The chemical problem at this site on a DUF2147 domain-containing protein from Sphingobacteriaceae is how to cover a patch of aromatic and aliphatic side chains, most of them on loops, while accommodating the backbone polar groups and positive charges around them. The binder is a helical minibinder of 66 residues. All structures and binding outcomes here come from a model, and none has been measured.

Target sequence: MVKKFFTGSLVLFIVSFTFNVRSSSLEACDRICGKWQSEKKNCVVQVYRDGDDFKARLVWFDDADDSSKPMESRIDYKNPDKSLQSRKLIGMNVLEDLEYKAKSNTWENGMIYDAQTGKKWNSSAYLTSDGALKVNGYWHFKFIGRTMTFNRVQ

Starting binder sequence: MTPEEMAEANLADLRELKADGDEDLKENAAVERAEYEKMLKARLGDSDEARAKVKELSRRLAEIVQ

Folding the sequences together gives this model.
Amino acid sequence: MVKKFFTGSLVLFIVSFTFNVRSSSLEACDRICGKWQSEKKNCVVQVYRDGDDFKARLVWFDDADDSSKPMESRIDYKNPDKSLQSRKLIGMNVLEDLEYKAKSNTWENGMIYDAQTGKKWNSSAYLTSDGALKVNGYWHFKFIGRTMTFNRVQ
Amino acid sequence: MTPEEMAEANLADLRELKADGDEDLKENAAVERAEYEKMLKARLGDSDEARAKVKELSRRLAEIVQ
């Protein structure tokens, strides 16, 4: 058993090896987690870990554009899947499947869902040196698309 | 994937962004032209062929952003 639990020196070596691999990936990858407000201050998302990947849920958005439809009442009616059209916008995932890449210190291969158009985008993300979150949405290549900037909230 | 194949995909994406009313369409078009030129220079050097291809892409981009 490479996992020979009664070999003292080997156990310490194995623990050190495991810590080195998982610690470096896990600590850096979790920096994306938390609540993030868009630069336009019109929405807040919560990024969270789900297994080995990261997701974001919509937790608030500005509903001042239509006072007859408060935030909690708005639904995903433009979704191409009719079975999802009655779900509330609040609480739905707007970002899924982000994978941390330690070599570049980025989150890659994610998927953005945009309820305003019903369209999905490929996504990448990174943190700036001053702690802002940049989320890039694209269809074919990263350099042609949209980038959103978010600031961490309390 | 060749630079020309990437350019066709990016032109399609730019047309979709135009249809969605993207506010940064001109900036996206400028980025595509710059990347295309870079990739062609890597393959063809500073040749008449590379310049002609960049000129034609620039014309197609101008049609999208107008």

In the starting complex, binder M1 and the first helix (M6, A9, N10, D13, L14, E16 and L17) lie along target W121, W139, H140, F141, F143 and I144. Binder E16 and D20 form salt bridges with target K119, and binder D22 pairs with target R146. From the second helix, N28 hydrogen-bonds to the backbone of target G145, while V31 and E35 rest against target F143. Each step makes one swap in the binder and is compared with the reference, the best design up to that point.

If N10->F is made, binding to the target is predicted to be far poorer. In the first helix, N10 fits against target F143 and I144, whereas the phenylalanine variant cannot be placed on the target with confidence. An aromatic ring would suit these neighbours chemically, so the likely obstacle is its bulk. The starting design remains the reference.

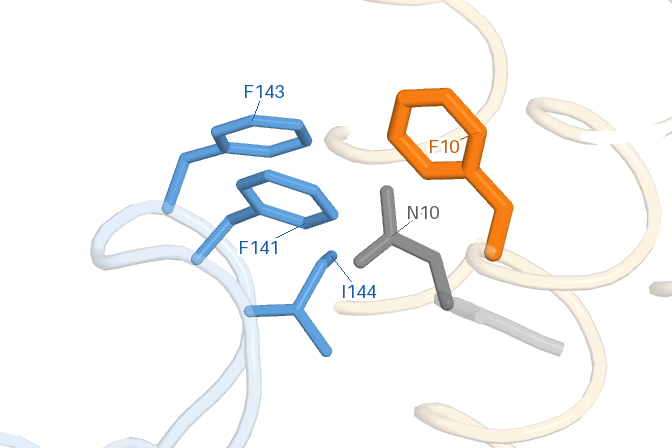
N10->F, with the variant laid onto the earlier design's pose, showing the old side chain in gray, the new one in orange and target F141, F143 and I144 in blue. Dashes in these pictures mark polar contacts in a single prediction; the text goes by what most predictions agree on, which may be fewer bonds.

Against the target, E32->A makes for a better predicted binder. E32, in the second helix, only grazes target F143 and I144. Alanine retains a marginal contact with I144, and the adjacent binder residue V31 now packs against that isoleucine. Removing a charge from the edge of a nonpolar patch may let the helix settle more comfortably. The swap is carried forward.

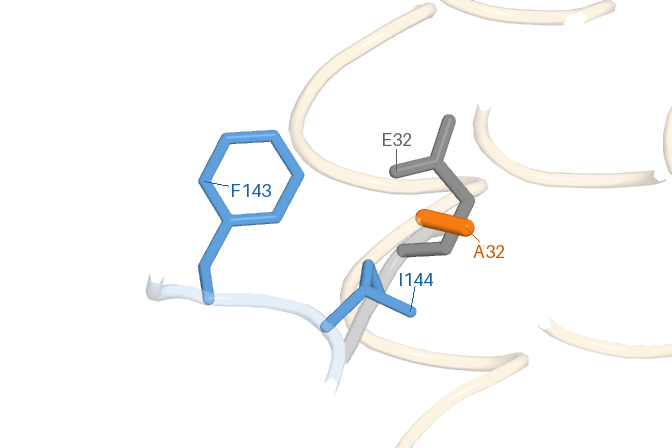
E32->A beside target F143 and I144.

The next step is V31->R. Predicted outcome: a gain of affinity. Valine offers only nonpolar contact with target F143 and I144. Arginine gives up I144 but still lies against F143 and adds a hydrogen bond to its backbone. Binder N10 also gains contact with target F143, and binder N28 with target I144. A long side chain with a polar tip probably suits a loop that offers both a ring and a backbone acceptor. R31 joins A32 in the reference.

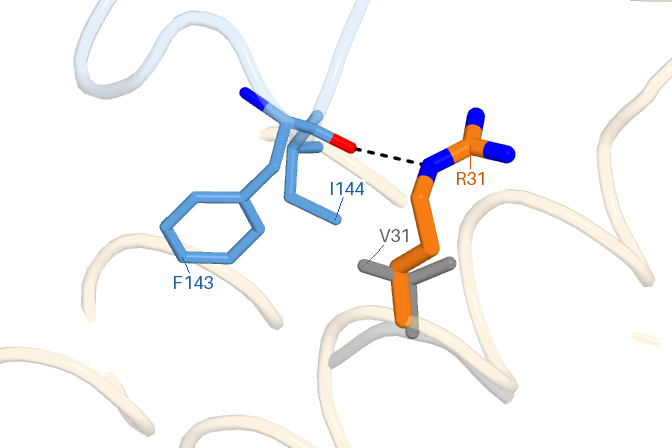
V31->R with target F143 and I144.

In the M6->K variant, modelled recognition of the target is poorer than in the reference. M6, early in the first helix, touches target F141. Lysine reaches both F141 and F143, but binder N10 loses its contact with F143. The wider reach may not repay the cost of bringing a charge into a hydrophobic patch, and M6 is kept.

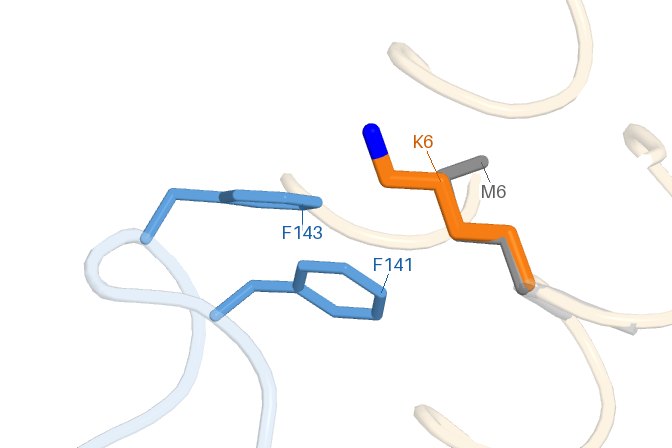
M6->K near target F141 and F143.

If A32->T is made, binding is expected to be much weaker. A32 lies at the fringe of target F143 and I144, and with threonine no reliable bound arrangement emerges. Size alone is an unlikely cause, since the larger glutamate is accommodated in the starting design. Threonine branches next to the backbone, which may strain the second helix or crowd its packing. Alanine stays.

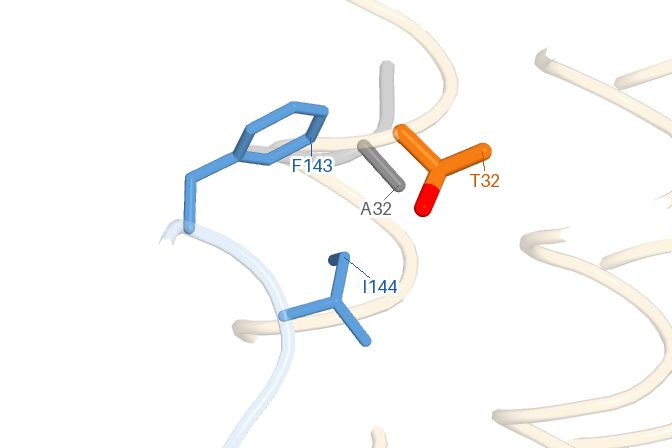
A32->T alongside target F143 and I144.

Against the target, A9->S makes for a worse binder in the prediction. A9, in the first helix, sits against target H140, whereas serine only brushes H140 and F141. Binder N10 also loses contact with target F141, binder L14 with target I144, and binder D13 no longer bonds to the H140 backbone. These scattered losses suggest that a polar, less helix-friendly residue disturbs the seating of the helix. The swap is dropped.

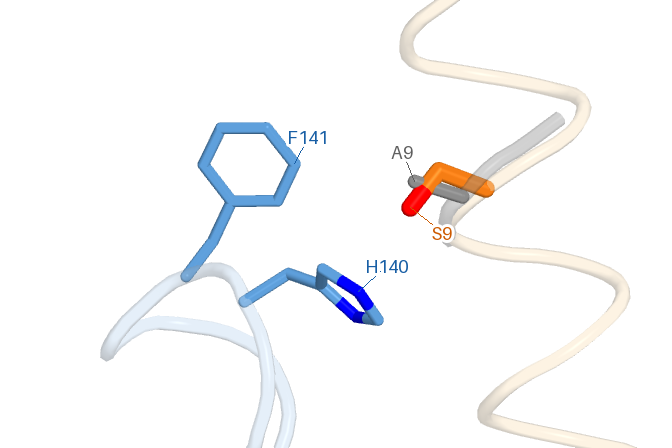
A9->S with target H140 and F141.

For N28->Y, the predicted outcome is a large loss of affinity. N28 links the second helix to the target by touching I144 and hydrogen-bonding to the backbone of G145. The tyrosine variant has no dependable placement. Its ring is probably too large to reproduce the close approach of a short amide to the loop backbone, so the reference retains N28.

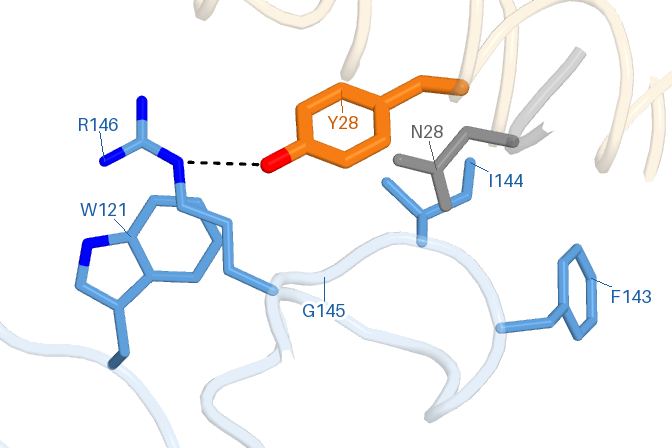
N28->Y among target W121, F143, I144, G145 and R146.

In the N10->F variant, now built on the reference carrying R31 and A32, computed recognition is far poorer. This time a bound arrangement is obtained, with phenylalanine touching target F141, F143 and I144 as asparagine does. Around it, binder M1 and M6 leave target F141, binder A9 moves from H140 to F141, and binder D13 and L17 pick up target I144. The ring appears to fit only by displacing the first helix. N10 is retained.

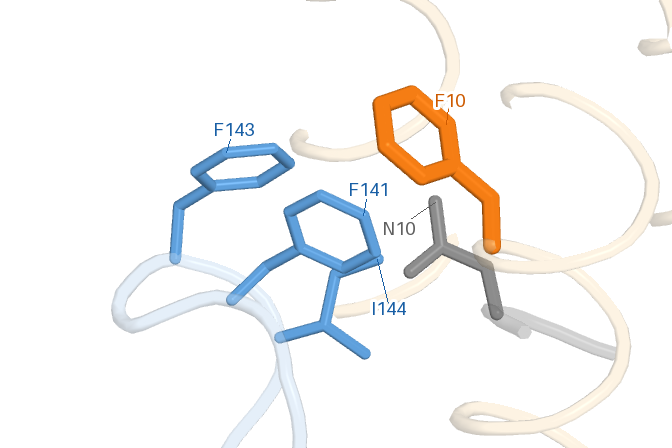
N10->F beside target F141, F143 and I144.

If D13->N is made, binding is predicted to fall sharply. D13, midway along the first helix, contacts target W139 and H140 and hydrogen-bonds to both the backbone and the side chain of H140. Asparagine has nearly the same shape, yet leaves the binder's position uncertain. It removes the charge and replaces an acceptor oxygen with a donor group, which plausibly spoils this bonding. The reference is unchanged.

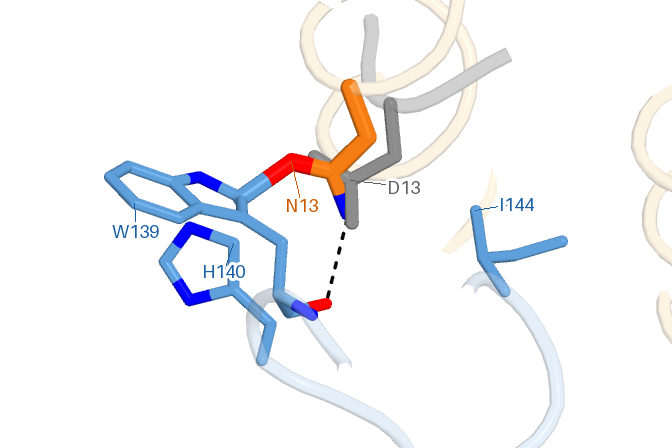
D13->N with target W139, H140 and I144.

Against the target, D13->S makes for a far worse modelled binder. No convincing complex is found to replace the one in which aspartate holds target H140. Serine can form hydrogen bonds, but its short, neutral side chain probably cannot span the histidine's backbone and ring. The swap is not adopted.

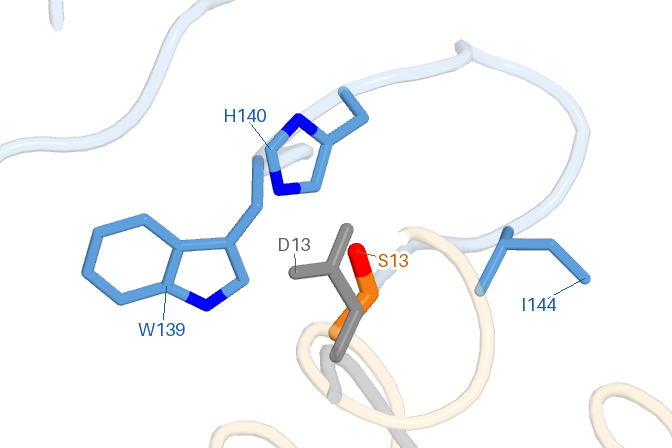
D13->S near target W139, H140 and I144.

The following step is D13->V. Predicted outcome: a large drop in affinity. Valine has no polar group with which to reproduce aspartate's bonds to target H140, and the variant is not docked with any certainty. Its short, branched side chain is also less favorable in a helix and may reach too little nonpolar surface to compensate. D13 stays.

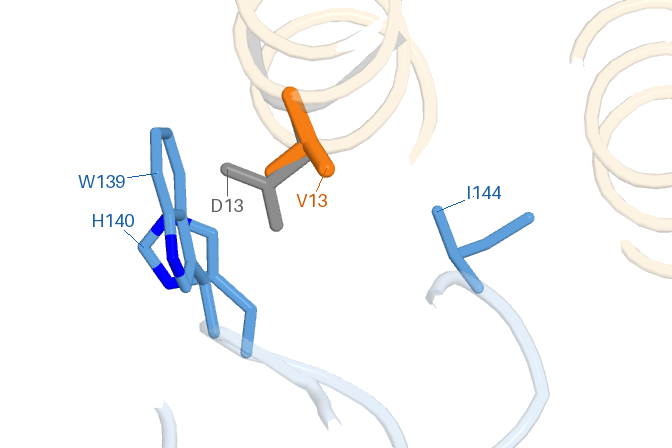
D13->V alongside target W139, H140 and I144.

In the D13->Q variant, predicted recognition is much poorer than in the reference. Glutamine retains a polar tip but is neutral and longer than aspartate, and again the complex is poorly defined. The likely reading is that hydrogen-bonding capacity is of little use at target H140 without suitable geometry and charge. The variant is set aside.

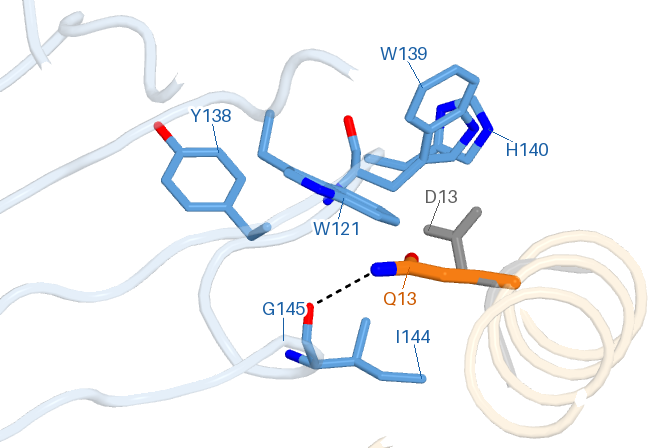
D13->Q among target W121, Y138, W139, H140, I144 and G145.

If A9->L is made, binding to the target is expected to be better. Alanine reaches only target H140, while leucine covers F141 as well. Farther along the helix, binder D20 adds close packing to its salt bridge with target K119. Together with the serine result, this suggests that position 9 benefits from a nonpolar, helix-forming residue long enough to meet both rings. L9 enters the reference alongside R31 and A32.

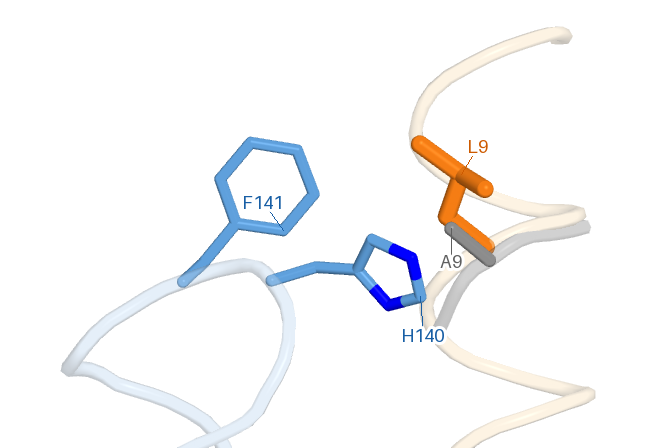
A9->L beside target H140 and F141.

Against the target, D20->P makes for a much worse predicted binder. D20, at the end of the first helix, lies against target K119 and pairs with its charge. Proline makes no lasting contact with the target, and a new hydrogen bond from the backbone of binder L17 to target R146 does not make up the difference. The lost salt bridge and a distorted helix end may both contribute, and this step cannot separate them. D20 is kept.

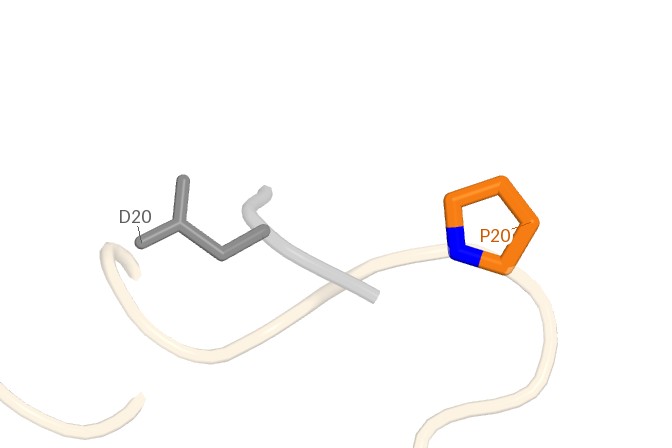
D20->P, with the old binder laid onto the new pose and no target residue close enough to be drawn.

For R31->G, the computed outcome is a large loss of affinity. Glycine removes the side chain that lies on target F143 and bonds to its backbone, and the binder no longer has a well-defined place on the target. Glycine may also loosen the second helix, adding to the cost of the missing contacts. The reference keeps R31.

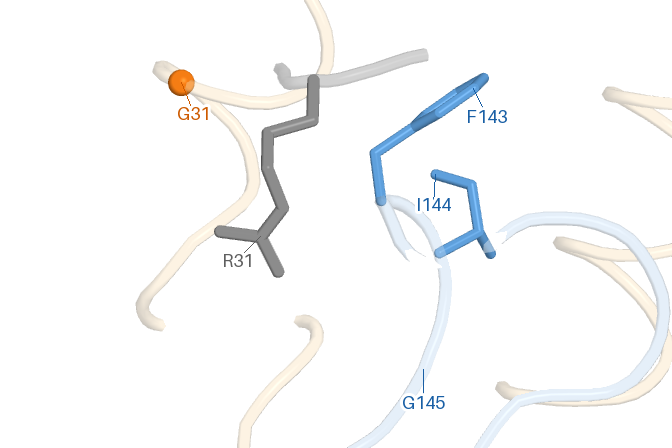
R31->G, with the variant laid onto the earlier design's pose, near target F143, I144 and G145.

In the N10->W variant, modelled recognition falls far below that of the reference. Tryptophan touches the same target residues as asparagine (F141, F143 and I144), while binder M1 loses contact with F141. That small change hardly explains so large a decline, although the phenylalanine results also point to limited room for a ring. N10 remains.

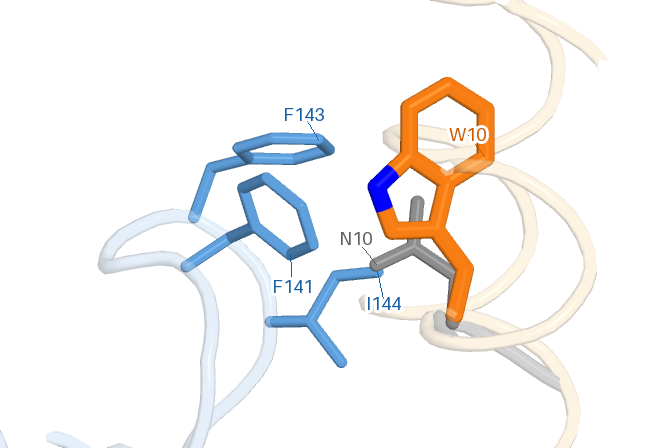
N10->W with target F141, F143 and I144.

If L9->E is made, binding is predicted to be far weaker. Glutamate keeps leucine's contact with target F141 but not with H140. Binder D13 loses its bond to the H140 backbone, and the salt bridges from binder E16 to target K119 and binder D22 to target R146 break. New contacts join binder M6 to target F143, binder D24 to target R146, and binder R31 to the backbone of target G145. The pattern suggests that a charge beside the rings pushes the binder into a less favorable position. L9 is retained.

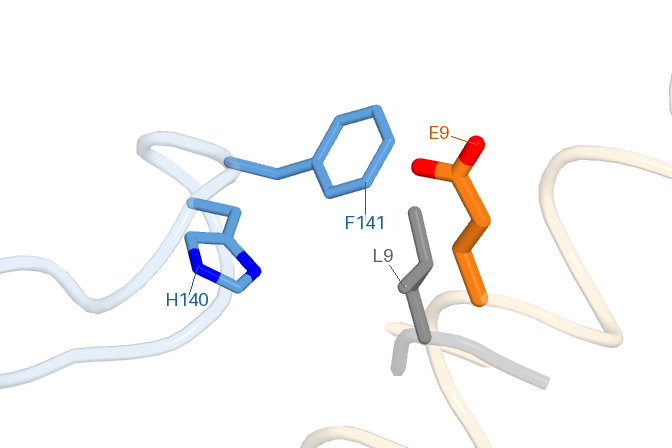
L9->E near target H140 and F141.

Against the target, D13->L makes for a worse computed binder. Leucine trades aspartate's hydrogen bonds to target H140 for packing against W121, W139 and I144. Binder M6, D20 and N28 gain contacts with target F143, T117 and G145, respectively. However, binder N10 leaves target F143, binder L17 leaves target W139, and binder R31 loses its bond to the F143 backbone. Hydrophobic packing may partly replace the polar anchor, which would explain a milder penalty than with asparagine, serine, valine or glutamine. The swap is not carried forward.

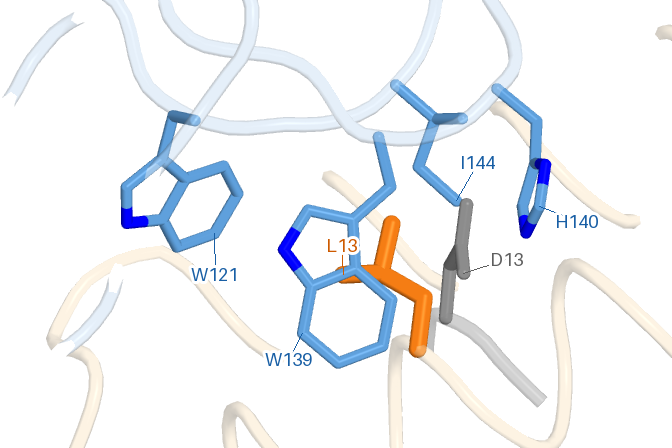
D13->L among target W121, W139, H140 and I144.

The best design overall carries A9->L + V31->R + E32->A. It is predicted to bind far better than the starting design, and its interface is modelled with confidence.

Final binder sequence: MTPEEMAELNLADLRELKADGDEDLKENAARARAEYEKMLKARLGDSDEARAKVKELSRRLAEIVQ

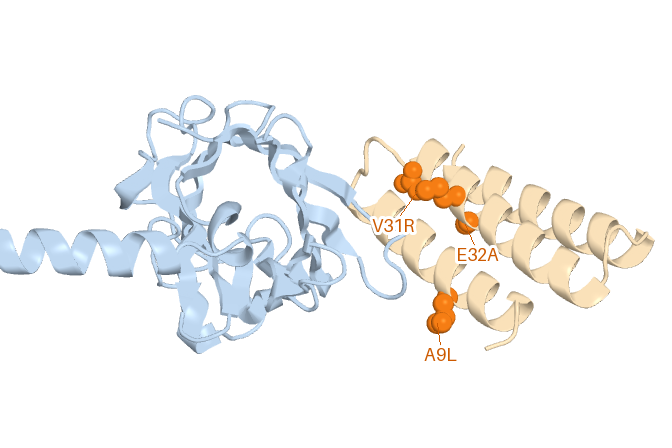
The whole final complex, with the target in pale blue, the binder in pale orange and the side chains that differ from the start as orange spheres.

The predictions favor a binder that combines nonpolar cover of the target's loop with well-placed hydrogen bonds to its backbone. On the first helix, this means aspartate at position 13 to hold target H140, a hydrophobic residue such as leucine at 9 across H140 and F141, methionine in preference to lysine at 6, and a compact asparagine at 10. On the second helix, it means asparagine at 28 for the backbone of target G145, arginine at 31 to lie on target F143 and bond to its backbone, and alanine at 32. Binder M1, L14, L17 and E35 complete the packing, and an acidic rim meets the target's positive charges: binder E16 and D20 with target K119, D22 with target R146, and E23 with target K40. Of these supporting positions only 20 is varied, so the roles of the others rest on modelled contacts alone.

The predictions disfavor aromatic rings at binder positions 10 and 28, serine or glutamate at 9, and every tested replacement of D13. They also disfavor residues that sit poorly in helices, as seen with proline at 20, glycine at 31 and threonine at 32.